Reading an antibody interface with acylphosphatase

Our target is an acylphosphatase from Actinomycetota, possibly a single domain of the full protein. The site we are looking at spans two helices, a loop and the strand that follows it. Our binder is an antibody Fv of 233 residues. Every structure here is a model, and every effect on binding is a computed estimate that no experiment has tested.

Here is the target sequence: MRRVGVVVRGTVQGVGYRFSLRVVAERAGVSGWVRNRADGSVEAELQGAPSAVDTVLAWMAEGPPGARVDSRDVTDLQPEGTQGFEVR

And here is the starting antibody: VH: EVQLVQSGAEVKKPGSSVKVSCKASGGSFSTSYISWVRQAPGQGLEWMGGILPGIDMANYAQKFQGRVTITADESTSTAYMELSSLRSEDTAVYYCARKILGNLKKDFPSWGQGTLVTVSS VL: NFMLTQPHSVSESPGKTVTISCTRSSGSIGSNYVYWYQQRPGSAPTTVIYRDDKRPSGVPDRFSGSIDSSSNSASLTISGLKTEDEADYYCQSKDDIMFTRVFGGGTKLTVL

Antibody residues carry the prefix H: for the heavy chain or L: for the light chain, and target residues carry none. Numbering runs sequentially along each chain, without an antibody numbering scheme. Each step makes one mutation in the current lead, the best design so far, and is judged against it.

Step 1. We begin in CDR-L1 with Y to Q at position L:33. The tyrosine lies against the target's R68 and hydrogen bonds to D70. The variant ranks worse, so we keep the starting design. Glutamine only grazes R68 and V69, and the backbone hydrogen bond from L:G30 to R68 disappears. A flexible amide probably cannot replace the broad surface that a ring offers an arginine.

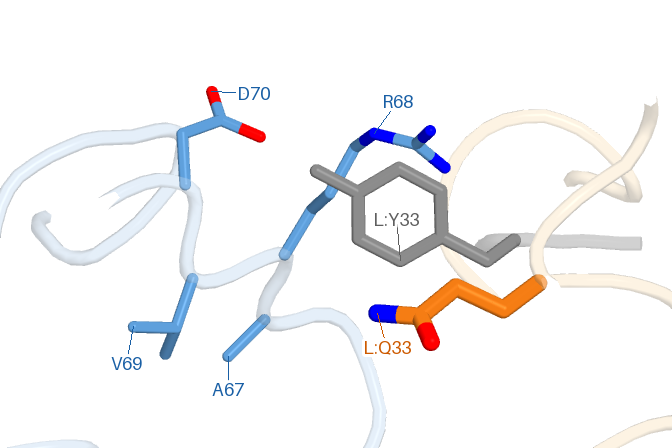
Y to Q at position L:33, with the old side chain gray, the new one orange, and target residues A67, R68, V69 and D70 blue. Here and below, any dashes link polar atoms that lie close in one sampled model; the discussion ignores those that don't recur across predictions.

Step 2. In CDR-H1 we try T to V at position H:31, where threonine rests on the helix residue A58. Predicted affinity hardly moves, and the current lead stays. Valine touches both T55 and A58. The two side chains have nearly the same shape, which suggests that the hydroxyl contributes little.

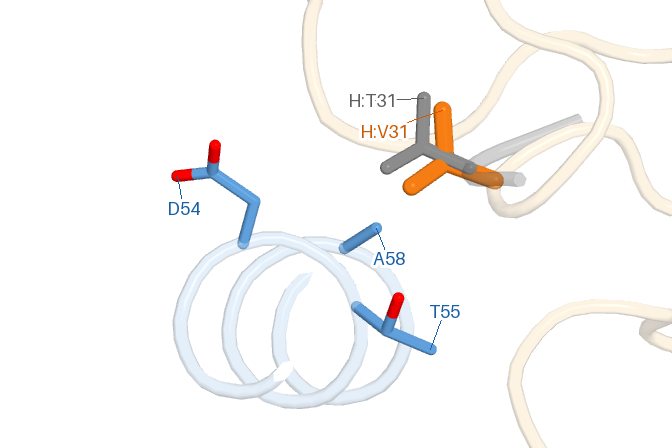
T to V at position H:31, beside target residues D54, T55 and A58.

Step 3. Next comes S to Y at position L:31, a CDR-L1 serine that just brushes G66, A67 and R68. This is a poorer predicted binder, and we set it aside. For all its size, tyrosine only skims R68. The ring may be hard to accommodate in this loop, though the contacts give no clear explanation.

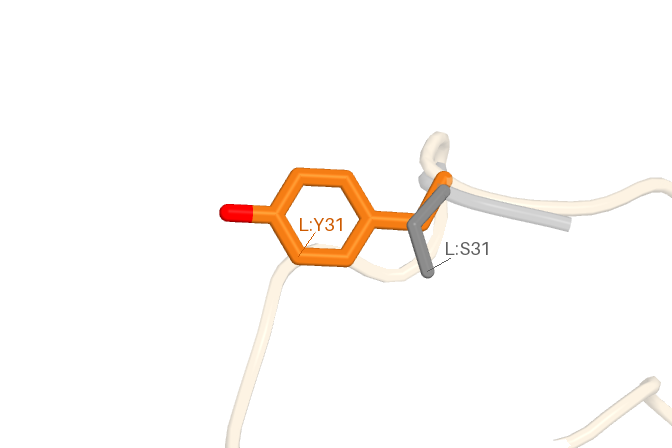
S to Y at position L:31, with no target residue near enough to draw.

Step 4. Now take L to V at position H:52, in CDR-H2. Leucine sits against T55 and W59 on a target helix. Predicted affinity falls, so leucine stays. Valine makes no lasting contact, and nearby H:I55 loses its packing against R27. Both side chains are hydrophobic, so the likely issue is reach: valine is a carbon shorter.

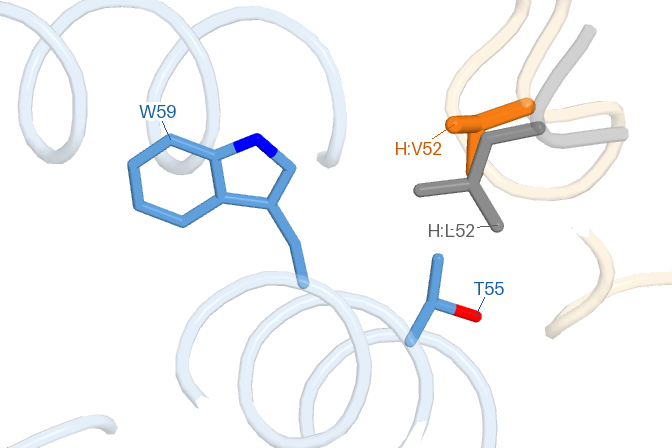
L to V at position H:52, with target residues T55 and W59.

Step 5. Back in CDR-L1, we make G to Q at position L:30. Glycine hydrogen bonds to R68 through its backbone. The ranking is about the same, and we keep glycine. Glutamine makes that same bond, presumably because a main-chain interaction can survive a new side chain as long as there is room for it.

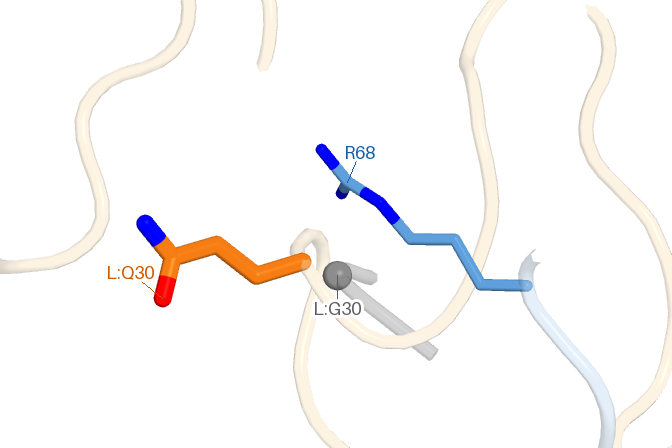
G to Q at position L:30, next to target residue R68.

Step 6. We return to the threonine resting on A58, with T to K at position H:31. The result is a far poorer predicted binder, and we drop it. Lysine lies against D54 and A58 but forms no salt bridge with the aspartate, while H:I55 loses contact with T55. Since valine is tolerated, lysine's length or charge probably fits badly against this helix.

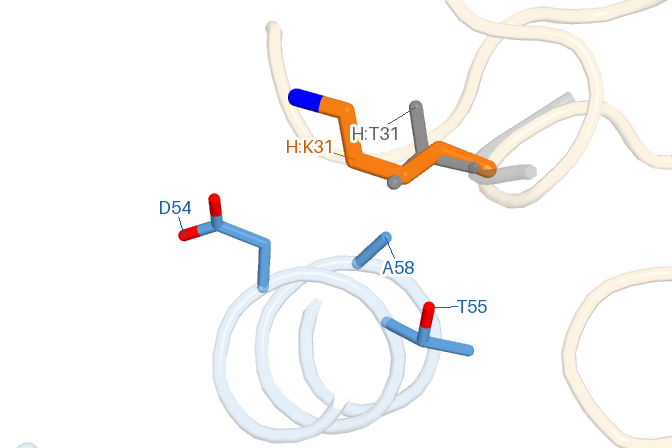
T to K at position H:31, with target residues D54, T55 and A58.

Step 7. Consider G to L at position H:54, a CDR-H2 glycine in glancing contact with T55. This variant ranks worse and is not kept. Leucine does settle against T55, as does H:T31, but H:L52 loses W59 and H:I55 loses T55. The added bulk seems to displace its neighbours, so a new contact comes at the expense of existing ones.

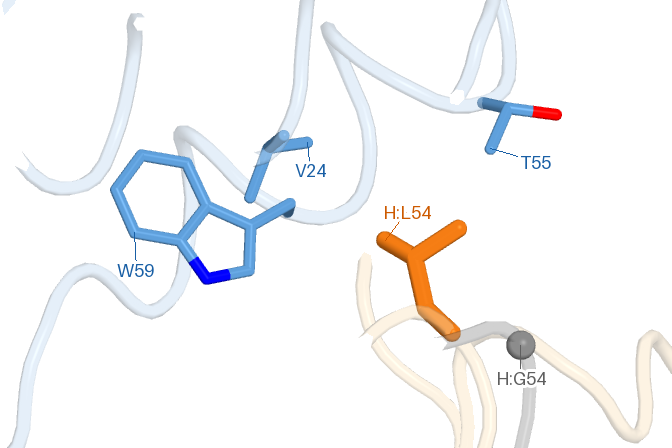
G to L at position H:54, with the old binder overlaid on the new pose near target residues V24, T55 and W59.

Step 8. We revisit the tyrosine that meets R68 and bonds to D70, with Y to F at position L:33. Predicted affinity holds about steady, and the current lead is unchanged. Phenylalanine cannot make the hydroxyl's hydrogen bond, but it lies along R68, V69 and D70, and L:N32 gains a bond to the A67 backbone. Set beside the glutamine result, this points to the ring as the useful part.

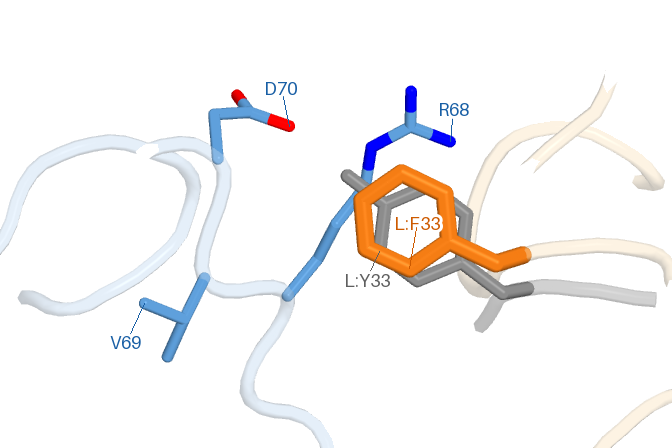
Y to F at position L:33, alongside target residues R68, V69 and D70.

Step 9. In CDR-L3 we make K to V at position L:94, where lysine forms a salt bridge with E62. Here predicted affinity falls, and lysine is retained. Valine touches P65, but the bridge is gone. A small hydrophobic contact apparently does not make up for a long, positive side chain beside this glutamate.

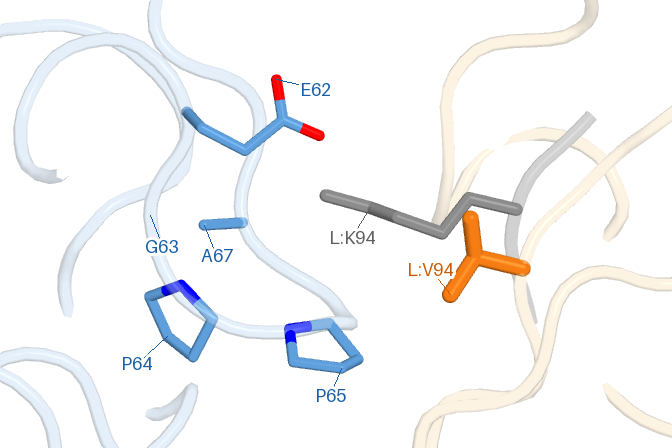
K to V at position L:94, with target residues including E62, P64 and P65.

Step 10. In the same loop comes F to V at position L:99. Phenylalanine covers the prolines P64 and P65. The two designs rank about equally, so we stay with phenylalanine. Valine holds on to P65 alone, which suggests that the P64 contact matters little.

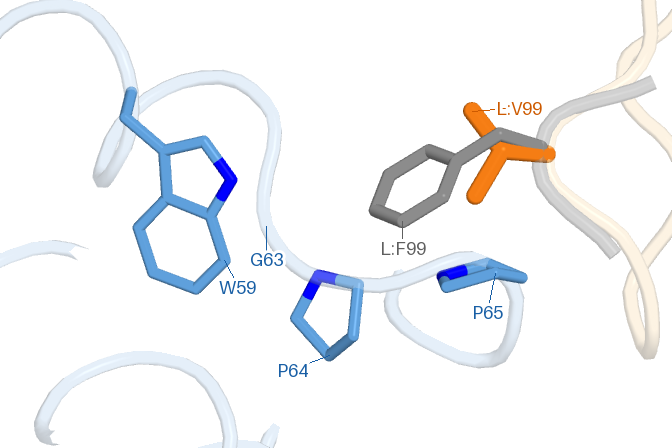
F to V at position L:99, near target residues W59, G63, P64 and P65.

Step 11. One residue along, we try T to G at position L:100. This threonine has no stable contact with the target. Predicted affinity rises, and the variant becomes the current lead. Glycine makes no stable contact either, but its surroundings shift: L:K94 bonds to the P64 backbone, L:N32 bonds to the G66 backbone, and H:M57 meets R27. Meanwhile L:F99 leaves the prolines and H:I55 leaves V24. The effect looks indirect, with glycine's flexibility perhaps letting CDR-L3 settle differently.

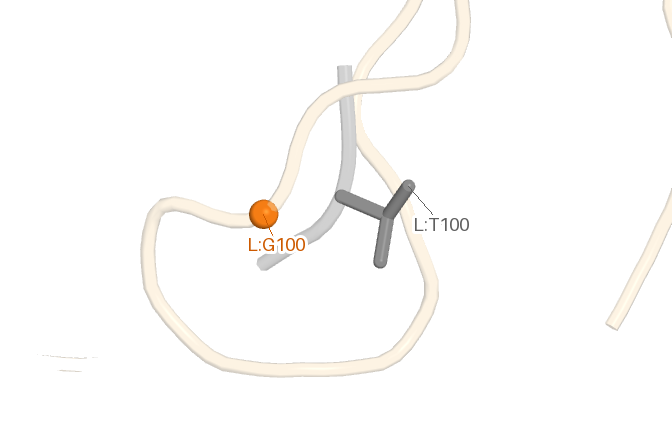
T to G at position L:100, with no target residue close enough to show.

Step 12. With L:G100 carried forward, we repeat Y to F at position L:33. The tyrosine now leans on R68 and hydrogen bonds to D70 and the V69 backbone. The ranking barely changes, and tyrosine stays. Phenylalanine gives up those bonds but packs against R68 and V69, again suggesting that the ring matters more than its hydroxyl.

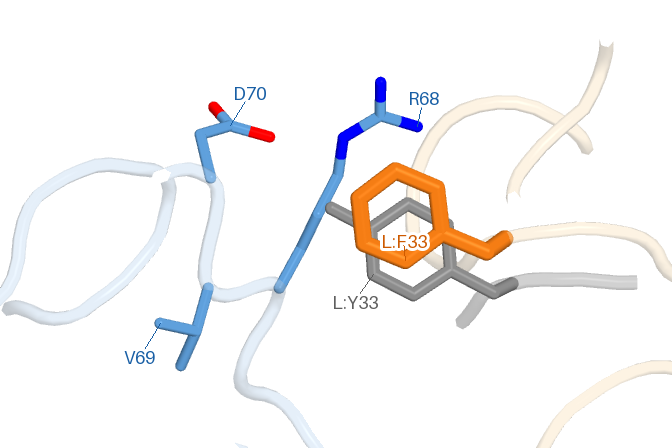
Y to F at position L:33, shown with target residues R68, V69 and D70.

Step 13. We move to CDR-H3 for G to Q at position H:102, whose backbone hydrogen bonds to R72. This is a comparable predicted binder, and it is not adopted. Glutamine preserves the bond. As at L:30, the interaction belongs to the main chain, and the extra side chain seems to add little.

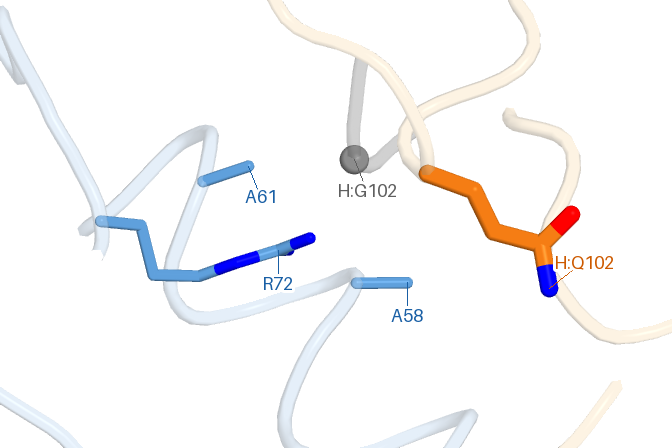
G to Q at position H:102, with target residues A58, A61 and R72.

Step 14. Now we make T to N at position H:31, where threonine still touches A58. Predicted affinity stays roughly level, so threonine remains. Asparagine keeps the A58 contact and adds a hydrogen bond to T55. That bond may only repay the cost of taking the amide away from water.

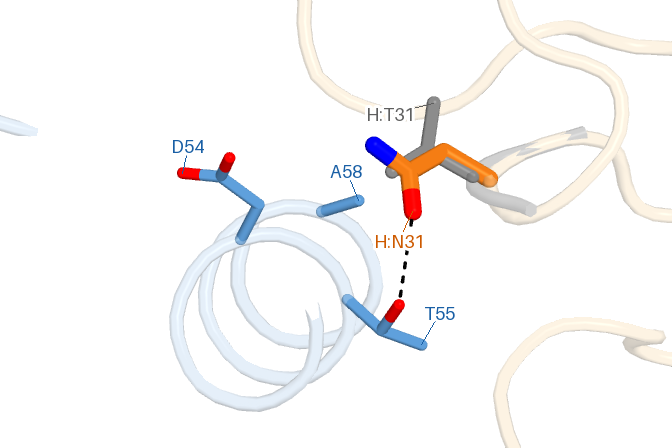
T to N at position H:31, facing target residues D54, T55 and A58.

Step 15. Next is K to N at position H:99, a CDR-H3 lysine in a salt bridge with E62. The variant ranks about even with the current lead, which we keep. Asparagine has no persistent target contact. However, the acidic H:D107 no longer sits close to E62, and L:K94 and L:R51 gain bonds to the target backbone. These shifts may offset the lost bridge.

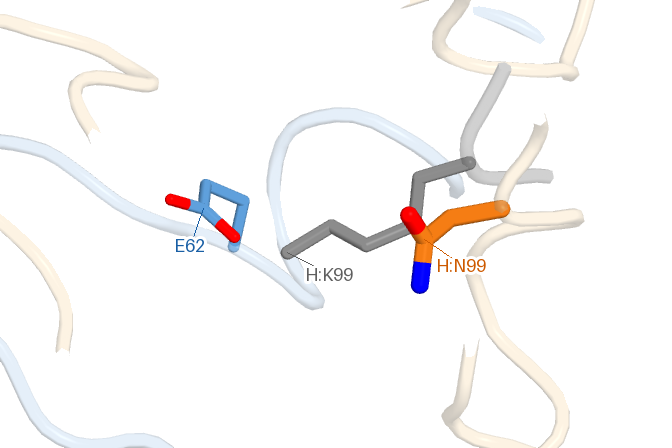
K to N at position H:99, with target residue E62.

Step 16. In the same loop we try D to N at position H:107. The aspartate places its negative charge near that of E62. The neutral variant ranks worse, so aspartate stays. Asparagine only brushes E62, and H:L104 gains contact with A61. Relieving repulsion would ordinarily help, and the contacts do not explain this result.

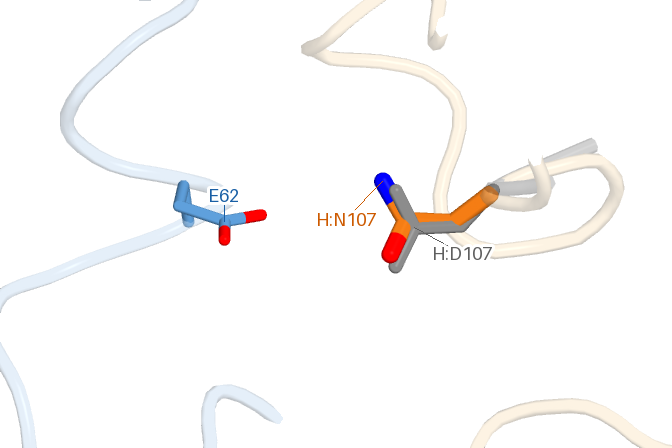
D to N at position H:107, beside target residue E62.

Step 17. In CDR-H1 we make Y to L at position H:33. This heavy-chain tyrosine has no consistent contact with the target. We get a better predicted binder, and it becomes the current lead. Leucine itself only grazes E62, which loses both its bridge to H:K99 and its closeness to H:D107. Across the interface, L:N32 trades the G66 backbone for that of A67 and packs against R68, while L:R51 bonds to the D70 backbone. The smaller side chain may let the whole antibody seat differently.

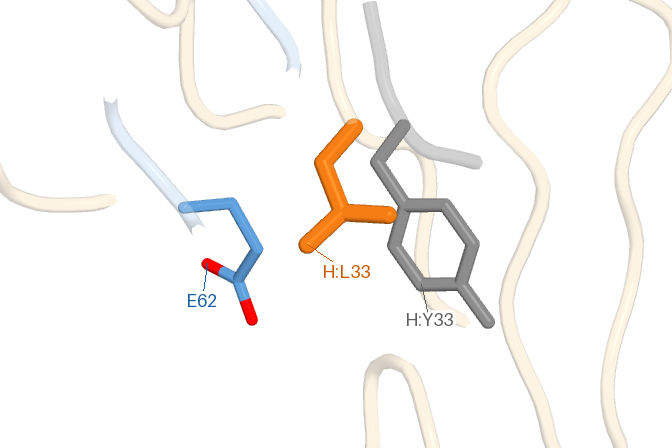
Y to L at position H:33, near target residue E62.

The best design overall carries two mutations, T to G at position L:100 and Y to L at position H:33. It ranks far better than the start, and its interface is predicted with confidence.

Here is its sequence: VH: EVQLVQSGAEVKKPGSSVKVSCKASGGSFSTSLISWVRQAPGQGLEWMGGILPGIDMANYAQKFQGRVTITADESTSTAYMELSSLRSEDTAVYYCARKILGNLKKDFPSWGQGTLVTVSS VL: NFMLTQPHSVSESPGKTVTISCTRSSGSIGSNYVYWYQQRPGSAPTTVIYRDDKRPSGVPDRFSGSIDSSSNSASLTISGLKTEDEADYYCQSKDDIMFGRVFGGGTKLTVL

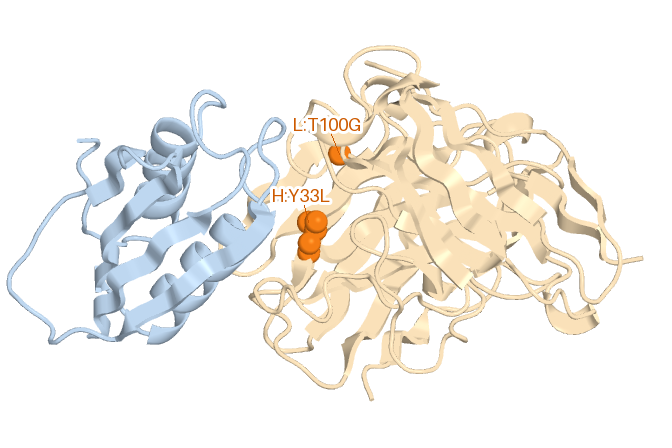
The whole final complex, with the target pale blue, the binder pale orange, and side chains that differ from the start as orange spheres.

So what does this target want from a binder? On the helices, the predictions favor hydrophobic side chains with enough reach: H:L52 against T55 and W59, with H:I55 lying across V24, R27, A28 and T55. Beside them, they favor a compact, neutral residue at H:31 and glycine over leucine at H:54. At R68 and the adjoining strand, they favor an aromatic ring at L:33, with or without a hydroxyl. The backbone bonds from L:30 and H:102 form with either glycine or glutamine.

Around E62 and the proline loop, the predictions favor lysine at L:94, which in the final model bonds to the backbone of E62, P64 and A67. L:R101 supplies the salt bridge there, while the one from H:K99 appears dispensable. Just behind the contact surface, they favor glycine at L:100 and leucine at H:33, probably because these help other residues fit.

The changes to avoid, on these predictions, are lysine at H:31 above all, then bulk at H:54 or L:31, a shorter side chain at H:52, loss of the L:33 ring or the L:94 lysine, and asparagine in place of H:D107.